Fitting a nanobody to Cmr5, side chain by side chain

The surface this nanobody covers is made of helices and adjoining loops, with charged side chains scattered among hydrophobic ones. It belongs to Cmr5, a type III-B CRISPR module-associated protein from unclassified Candidatus Bathyarchaeota.

The target sequence: MKVEELLRDRGLAGFGDSLVNFLYSLAATRRYGRPMGLKVGNKALAEAVRRSKLRELLPRRVDRKTMGDYAEALIAYAWLRGFVTTDSCVEILAGDIDNPIDAFTNLLKTVMEALKGYEGEDC

The starting nanobody: QLQLVESGGGLVQAGGSMRLSCAASRNSDIVEMGWHRQAPGKQRELVAKIDVGIIRYADSVKGRFTISRDNTKNTVYLQMNSLKVEDTAVYYCAARERYGRSAYWGQGTQVTVSS

Computed backbone of the complex, before any changes:
């Protein structure tokens, strides 16, 4: 799977928006021991895209919103394929729960590493 | 064990149409399904696949072939239109389950396009 193809299905980014906010909220709820609802914004996601070096795999001249959409789509793809799990994502996010840029940087790095194992073997 | 059963192959004249089907033997959480083909003396090549809703075609078949999936029957289809002699090959169905690292393959079905 080439990362630049992830937005061919706009539904993947839409699902990914719901997924990342659920994962972030679940991580906070578990970390603090009380129900918490959180949302990650496009600014934090775009910075995580840069710091994880995911930006280097994206098309030129994508804006902040589109960078966020790619991050959401990538996480969603990996989750739907089973390359990462709800629990593994939550564990990563909980590790930096008060710094969403660091938390999502680490999640994107983990997702990118997990995908490396499958790119040479196509179905 | 997941088994894939292809059907629909055979002999067809150039310019004709044919539809291949591939059914999974059990209700399974299949996330990737597709078709490959192998002509005599050539390497097996991807024809079309569906990967978590993302569809990809080989350049040689774009605009002529359509892949689709029936979510209620765990069945993938390949509609082949405007067939050419060079489309002659054994067509293989392939699928991968969620969390699965290895693909499952059908035994193949022969498609022969005569001029």
């Amino acid at each position: 799977m080439k990362v630049e193809e992830l937005l061919r299905d706009r539904g993947l980014a839409g699902f990914g928006d719901s997924l990342v906010n659920f994962l972030y909220s679940l991580a906070a709820t578990r970390r603090y021991g009380r129900p918490m609802g959180l949302k990650v914004g496009n600014k934090a996601l775009a910075e995580a895209v840069r710091r994880s070096k995911l930006r280097e795999l994206l098309p030129r001249r994508v804006d902040r919103k589109t960078m966020g959409d790619y991050a959401e789509a990538l996480i969603a793809y990996a989750w739907l394929r089973g390359f990462v799990t709800t629990d593994s994502c939550v564990e990563i996010l909980a590790g930096d729960i008060d710094n969403p840029i660091d938390a999502f940087t680490n999640l994107l790095k983990t997702v990118m590493e997990a995908l490396k194992g499958y790119e040479g073997e196509d179905c | 064990q997941l088994q894939l059963v292809e059907s629909g192959g055979g002999l067809v004249q150039a310019g004709g149409s044919m539809r291949l089907s591939c059914a999974a033997s059990r209700n399974s959480d299949i996330v990737e399904m597709g078709w490959h083909r192998q002509a005599p003396g050539k390497q097996r090549e991807l024809v079309a696949k569906i990967d978590v809703g993302i569809i990809r075609y080989a350049d040689s078949v774009k605009g002529r072939f359509t892949i689709s999936r029936d979510n209620t029957k765990n069945t993938v289809y390949l509609q082949m239109n405007s067939l050419k002699v060079e489309d002659t090959a054994v067509y293989y169905c392939a699928a991968r389950e969620r969390y699965g690292r290895s693909a499952y393959w059908g035994q193949g079905t022969q498609v022969t396009v005569s001029s």

Every structure and outcome here is a computed prediction, and no binding has been measured. Each candidate carries mutations made on the template, the best binder design so far. Numbering runs sequentially along each chain, without an antibody scheme, and the nanobody's binding loops are called CDR1, CDR2 and CDR3.

What would you expect from V52R, G53N and I54V together in CDR2? V52 rests against the target's Y77, L80 and R81, G53 grazes its D9, and I54 lies on its M1.

Prediction: Expect much weaker binding. No reliable pose emerges. Arginine may fit poorly where compact, hydrophobic valine sits, though any of the mutations could contribute.

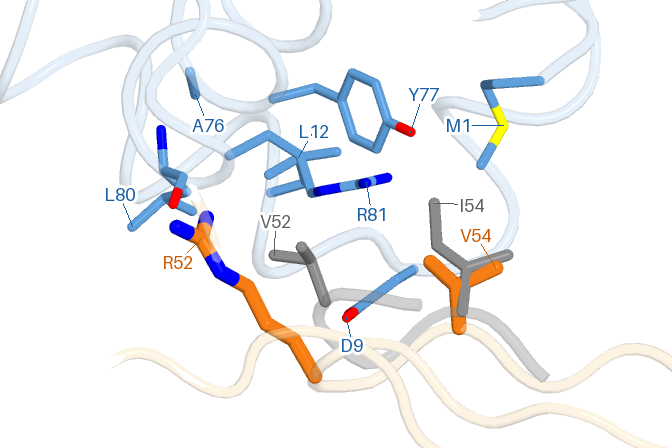
V52R and I54V overlaid on the template's pose near target M1, Y77, L80 and R81, with old side chains gray, new ones orange and target residues blue. Dashes in these pictures mark polar contacts in a single prediction; the discussion ignores those that don't recur across predictions.

Is binding gained or reduced with I54S alone? This puts a small polar residue in place of the isoleucine touching target M1.

Prediction: Reduced, and the binder's placement becomes uncertain. Serine probably offers too little hydrophobic surface to replace isoleucine.

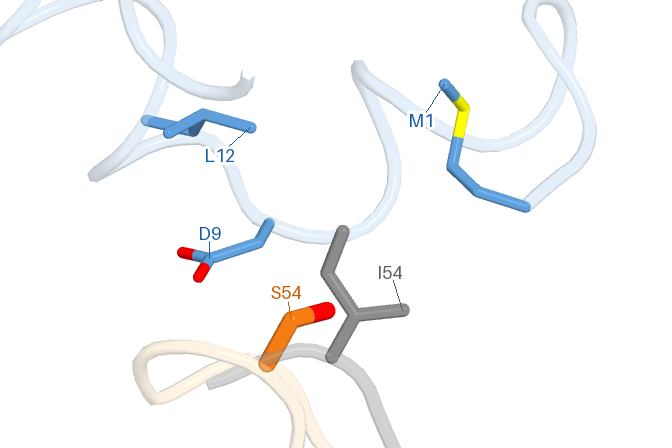
I54S beside target M1, D9 and L12.

Does I54G make this a better binder? Here the side chain that meets target M1 is removed altogether.

Prediction: No, a worse one, again without a dependable pose. Glycine may loosen the loop, but lost packing would explain both this result and serine's.

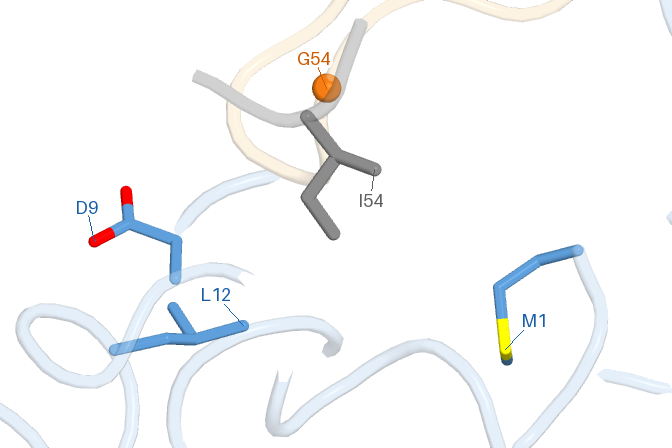
I54G beside target M1, D9 and L12.

Should you prioritize a candidate with R56Y, R98Y and R101F? In CDR2, R56 forms a salt bridge with target E5. In CDR3, R98 hydrogen-bonds to the backbone of target L80, and R101 brushes target Y118.

Prediction: No, expected binding falls sharply. The complex is too uncertain to read. Tyrosine cannot preserve the salt bridge, a plausible cost that these combined mutations do not isolate.

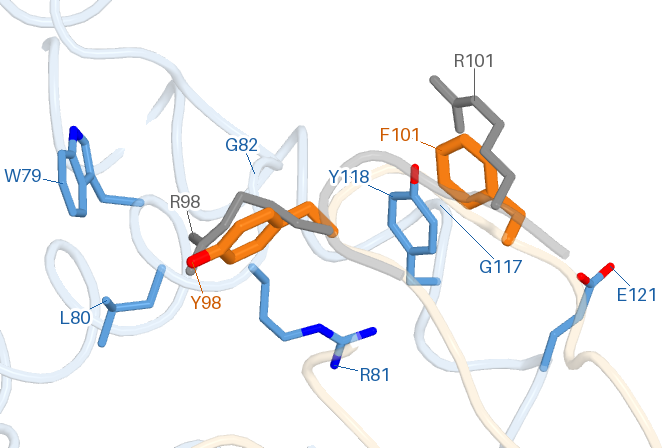
R98Y and R101F overlaid on the template's pose near target L80, R81 and Y118.

Where does a candidate with E32S, G53R and Y99T stand against the template? E32 in CDR1 pairs with target R81 and contacts target C123, while G53 sits by target D9. Y99 in CDR3 bonds backbone to backbone with target R81 and leans on target G82.

Prediction: Far behind, with no convincing placement. Losing the charge pair or crowding CDR2 might be responsible, but the cause is unresolved.

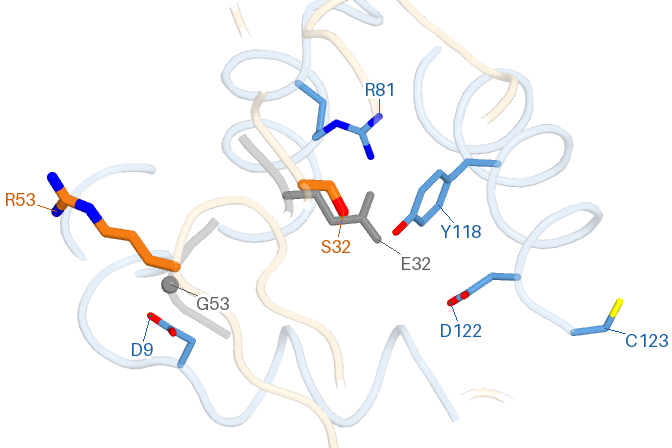
E32S and G53R with target D9, R81 and C123.

Claim: R96V improves on the template. Agree or disagree? R96 in CDR3 touches target C123 and lies close to target R81, which is also positive.

Prediction: Agree, modelled binding is stronger, and this candidate becomes the template. V96 only skims target R81 and Y118, so relief of charge repulsion is a likely explanation. Elsewhere, binder R98 gains a hydrogen bond to the backbone of target W79, while binder E32 and H36 stop packing against target C123.

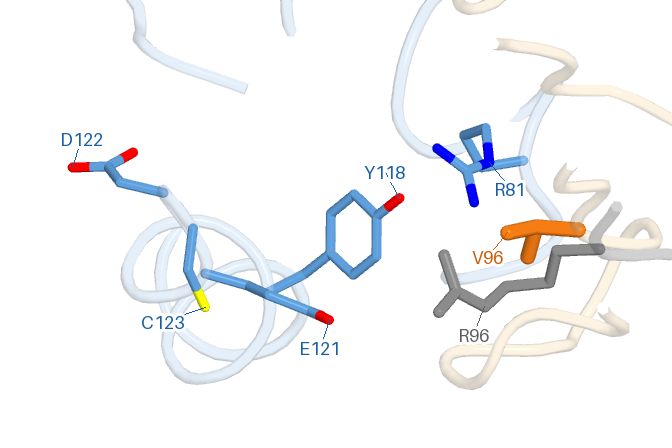
R96V among target R81, Y118 and C123.

What would you expect from D51L with R98M? D51 in CDR2 hydrogen-bonds to target Y77 and forms a salt bridge with target R81. R98 now contacts the target's W79 backbone, R81 and G82.

Prediction: Expect far weaker binding. No trustworthy pose is found, perhaps because neither hydrophobic replacement can supply the original side chain's polar bonds.

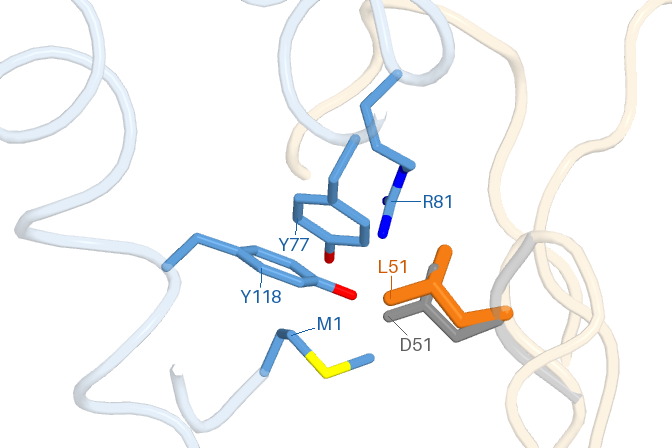
D51L overlaid on the template's pose beside target Y77 and R81.

Is binding gained or reduced with V96E, R98Q and R101W? V96 lightly touches target R81 and Y118, and R98 bonds to target W79. R101 lies against the target's F83 and Y118 and hydrogen-bonds to its A114 backbone.

Prediction: Greatly reduced, leaving the new contacts unclear. An acid near target R81 sounds attractive, but any benefit may be outweighed by replacing the arginines that reach the target's backbone.

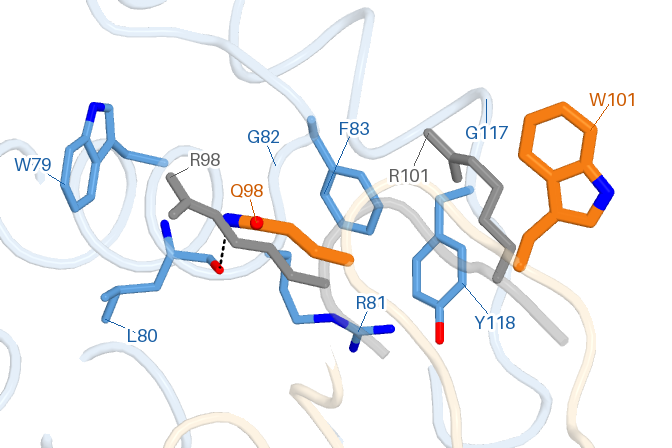
R101W and R98Q near target W79, R81, F83 and Y118.

Do E32T, I54F and R98Q make a better binder? In this template, E32 bonds to target R81 and Y118, I54 touches target L6, and R98 reaches the backbone of target W79.

Prediction: No, a much worse one, whose position is unsettled. R98Q also appears in the previous candidate, which makes it a suspect, but it is never tested alone.

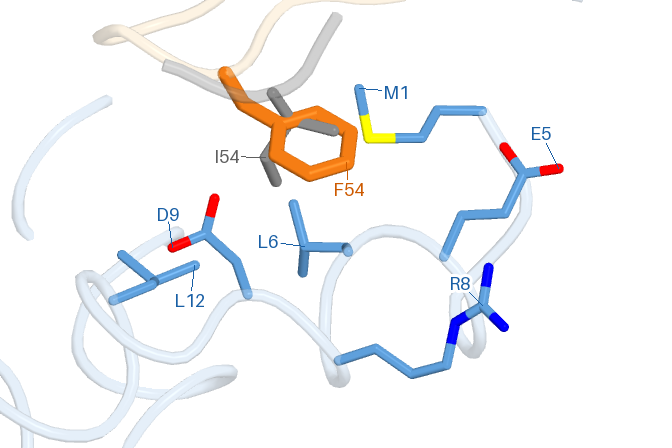
I54F near target M1, L6, D9 and L12.

Should you prioritize V96R, Y99G and R101F, all in CDR3? V96 skims target R81 and Y118, Y99 meets target R81 and G82, and R101 contacts target F83, A114 and Y118.

Prediction: Yes, expected binding rises, and all three mutations enter the template. F101 nestles against target F83, G117 and Y118, and G99 keeps the backbone bond to target R81. Binder I54 picks up target D9, while binder R98 loses its bond to target W79. The restored R96 rests on target Y118 but is again near the positive target R81. Aromatic packing or glycine's flexibility may outweigh that repulsion, though neither can claim the credit alone.

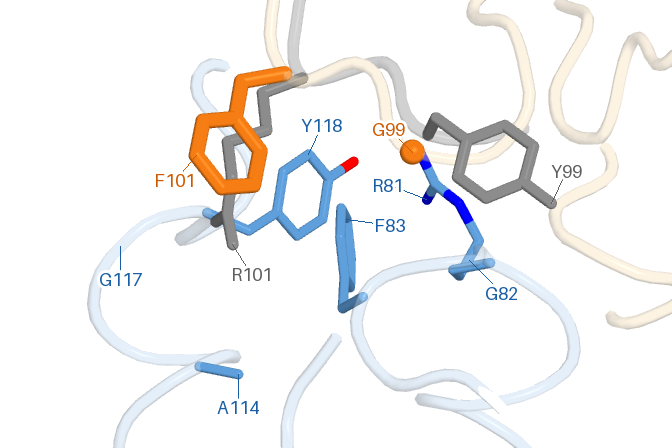
R101F and Y99G with target R81, F83, G117 and Y118.

Where do E32D, I54Y and G100M leave a candidate relative to the new template? E32 bonds to target R81 and Y118, I54 touches target M1 and D9, and G100 in CDR3 just reaches target R81 and F83.

Prediction: Far behind, without a credible pose. Aspartate may be too short to keep glutamate's bonds, or the larger residues may crowd the interface.

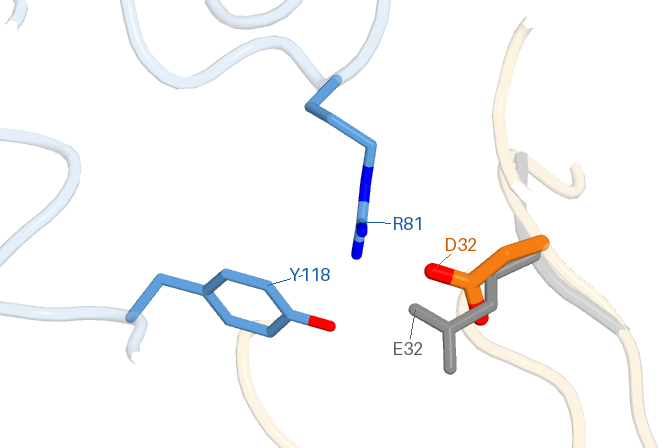
E32D overlaid on the template's pose beside target R81 and Y118.

Claim: R96T with F101R beats the template. Agree or disagree? R96 sits by target R81 and Y118, and F101 covers target F83, G117 and Y118.

Prediction: Disagree, modelled binding is about equal, so the template stays. T96 hardly meets target R81. R101 lies on target F83 and Y118 and bonds to the backbone of target A114, while binder R98 regains target W79. Reduced repulsion and recovered hydrogen bonds may offset the loss of the ring.

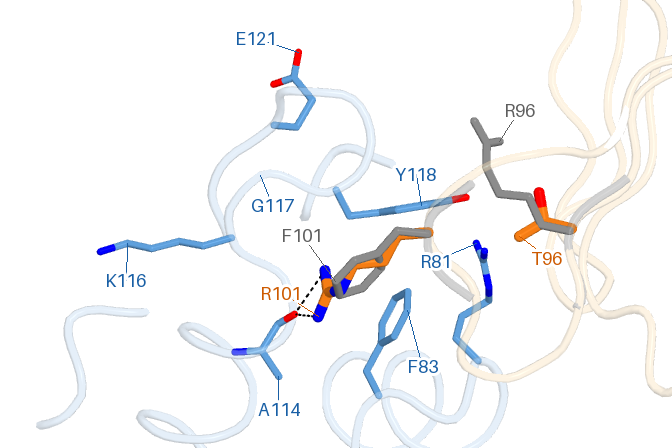
F101R and R96T with target R81, F83, A114 and Y118.

What would you expect from V52L, I54G and F101G? V52 meets the target's Y77, L80 and R81, I54 its M1 and D9, and F101 its F83, G117 and Y118.

Prediction: Expect a steep drop in binding. The pose is unreliable, plausibly because the glycines strip packing from both CDR2 and CDR3. Only I54G has been tried alone, on the starting design, where it also ranks lower.

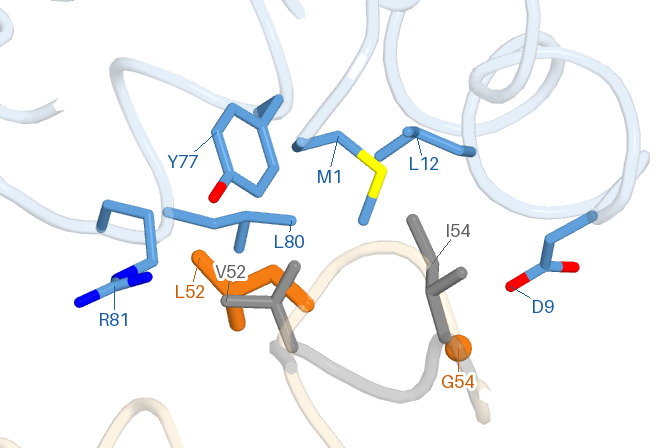
V52L and I54G overlaid on the template's pose near target M1, D9, Y77 and L80.

Is binding gained or reduced with G99L? G99 holds target R81 through a hydrogen bond between their backbones.

Prediction: Reduced by a wide margin. L99 touches target G82, but the backbone bond is gone. Binder I54 also leaves target M1, and binder R96 gains contact with target G120. Both tyrosine and glycine allow the bond, so size alone is an unlikely cause; leucine may favor a different loop shape.

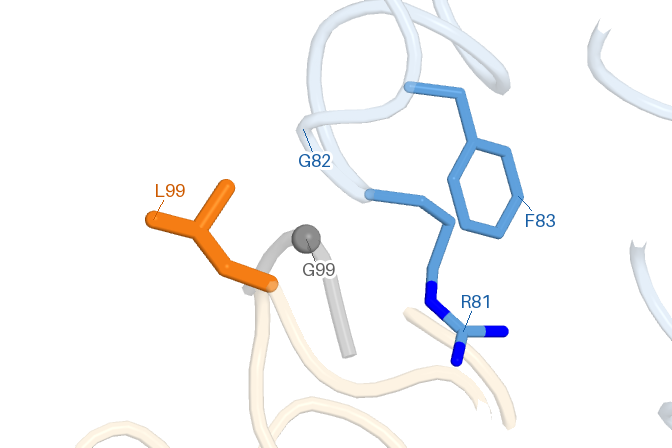
G99L beside target R81, G82 and F83.

Do E32V and I55P make a better binder? E32 has a salt bridge to target R81 and a hydrogen bond to target Y118, while I55 in CDR2 makes no lasting target contact.

Prediction: Yes, a far better one, and it becomes the template. V32 packs against target R81, and P55 also has no consistent partner. In the binder's framework, H36 gains a bond to the backbone of target E121, and L46 touches target M1 and pairs backbones with target D122. Binder I54, R96 and R98 lose their contacts with target M1, Y118 and L80, respectively. The interface seems to resettle, whether through valine's packing, proline's constraint on the backbone, or both.

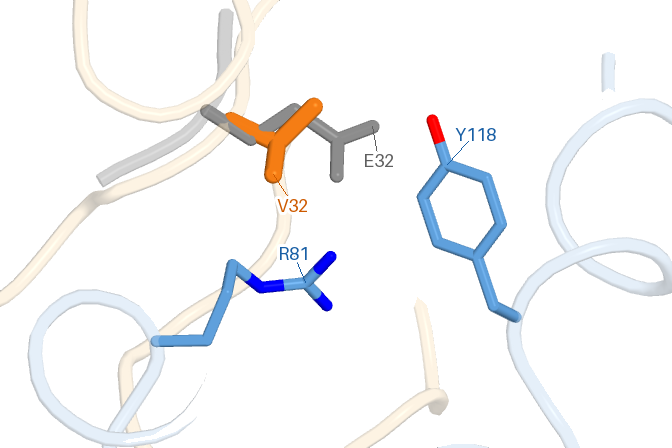
E32V beside target R81 and Y118.

Should you prioritize D51E, which keeps the charge and adds a carbon? D51 bonds to target Y77 and R81 and now lies near the negative target E121.

Prediction: No, expected binding falls steeply, and no clear pose remains. The longer acid probably misaligns those bonds or comes too close to target E121.

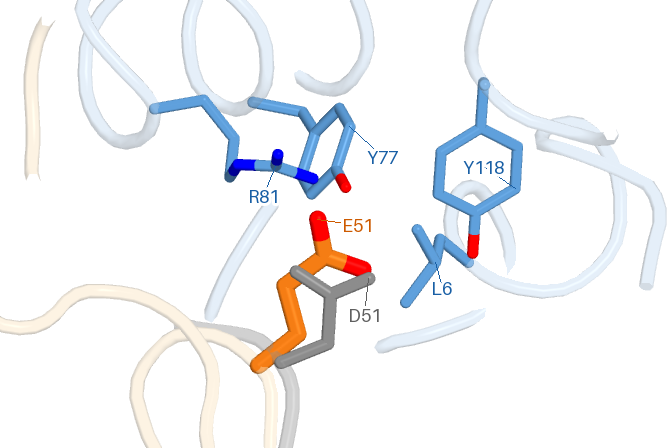
D51E overlaid on the template's pose near target Y77, R81 and Y118.

The best design overall carries E32V, I55P, Y99G and R101F. It has a confidently modelled interface and is predicted to bind far better than the start.

Its sequence: QLQLVESGGGLVQAGGSMRLSCAASRNSDIVVMGWHRQAPGKQRELVAKIDVGIPRYADSVKGRFTISRDNTKNTVYLQMNSLKVEDTAVYYCAARERGGFSAYWGQGTQVTVSS

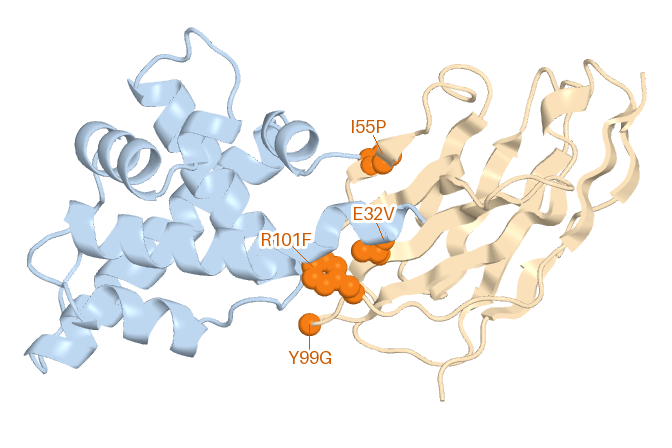
The final complex, with the target pale blue, the binder pale orange and side chains that differ from the start as orange spheres.

The predictions favor a binder that surrounds target R81. Valines at binder positions 31, 32 and 52 pack against it, as does R98, and a short acid at 51 pairs with it while bonding to target Y77. Binder position 99 needs to preserve the backbone bond, as glycine and tyrosine do.

Around that center, they favor isoleucine at binder position 54 and phenylalanine at 101, although arginine can also lie against target F83 and Y118. The binder's positive K49, R56 and R96 meet the target's acidic E5, E121 and D122, with R56 taking E5. Arginine at 96 depends on its setting: valine is preferred in the starting design, but the final interface gives it a salt bridge to target E121. Binder H36, R44 and L46 hold the backbone of the target's tail, and P55 is best kept with V32, since they are only tested together.

The models argue against serine or glycine at binder position 54, a longer acid at 51 and leucine at 99. Replacing binder V52, G53, R56, R98 or G100 also calls for caution, though that evidence comes only from combined mutations.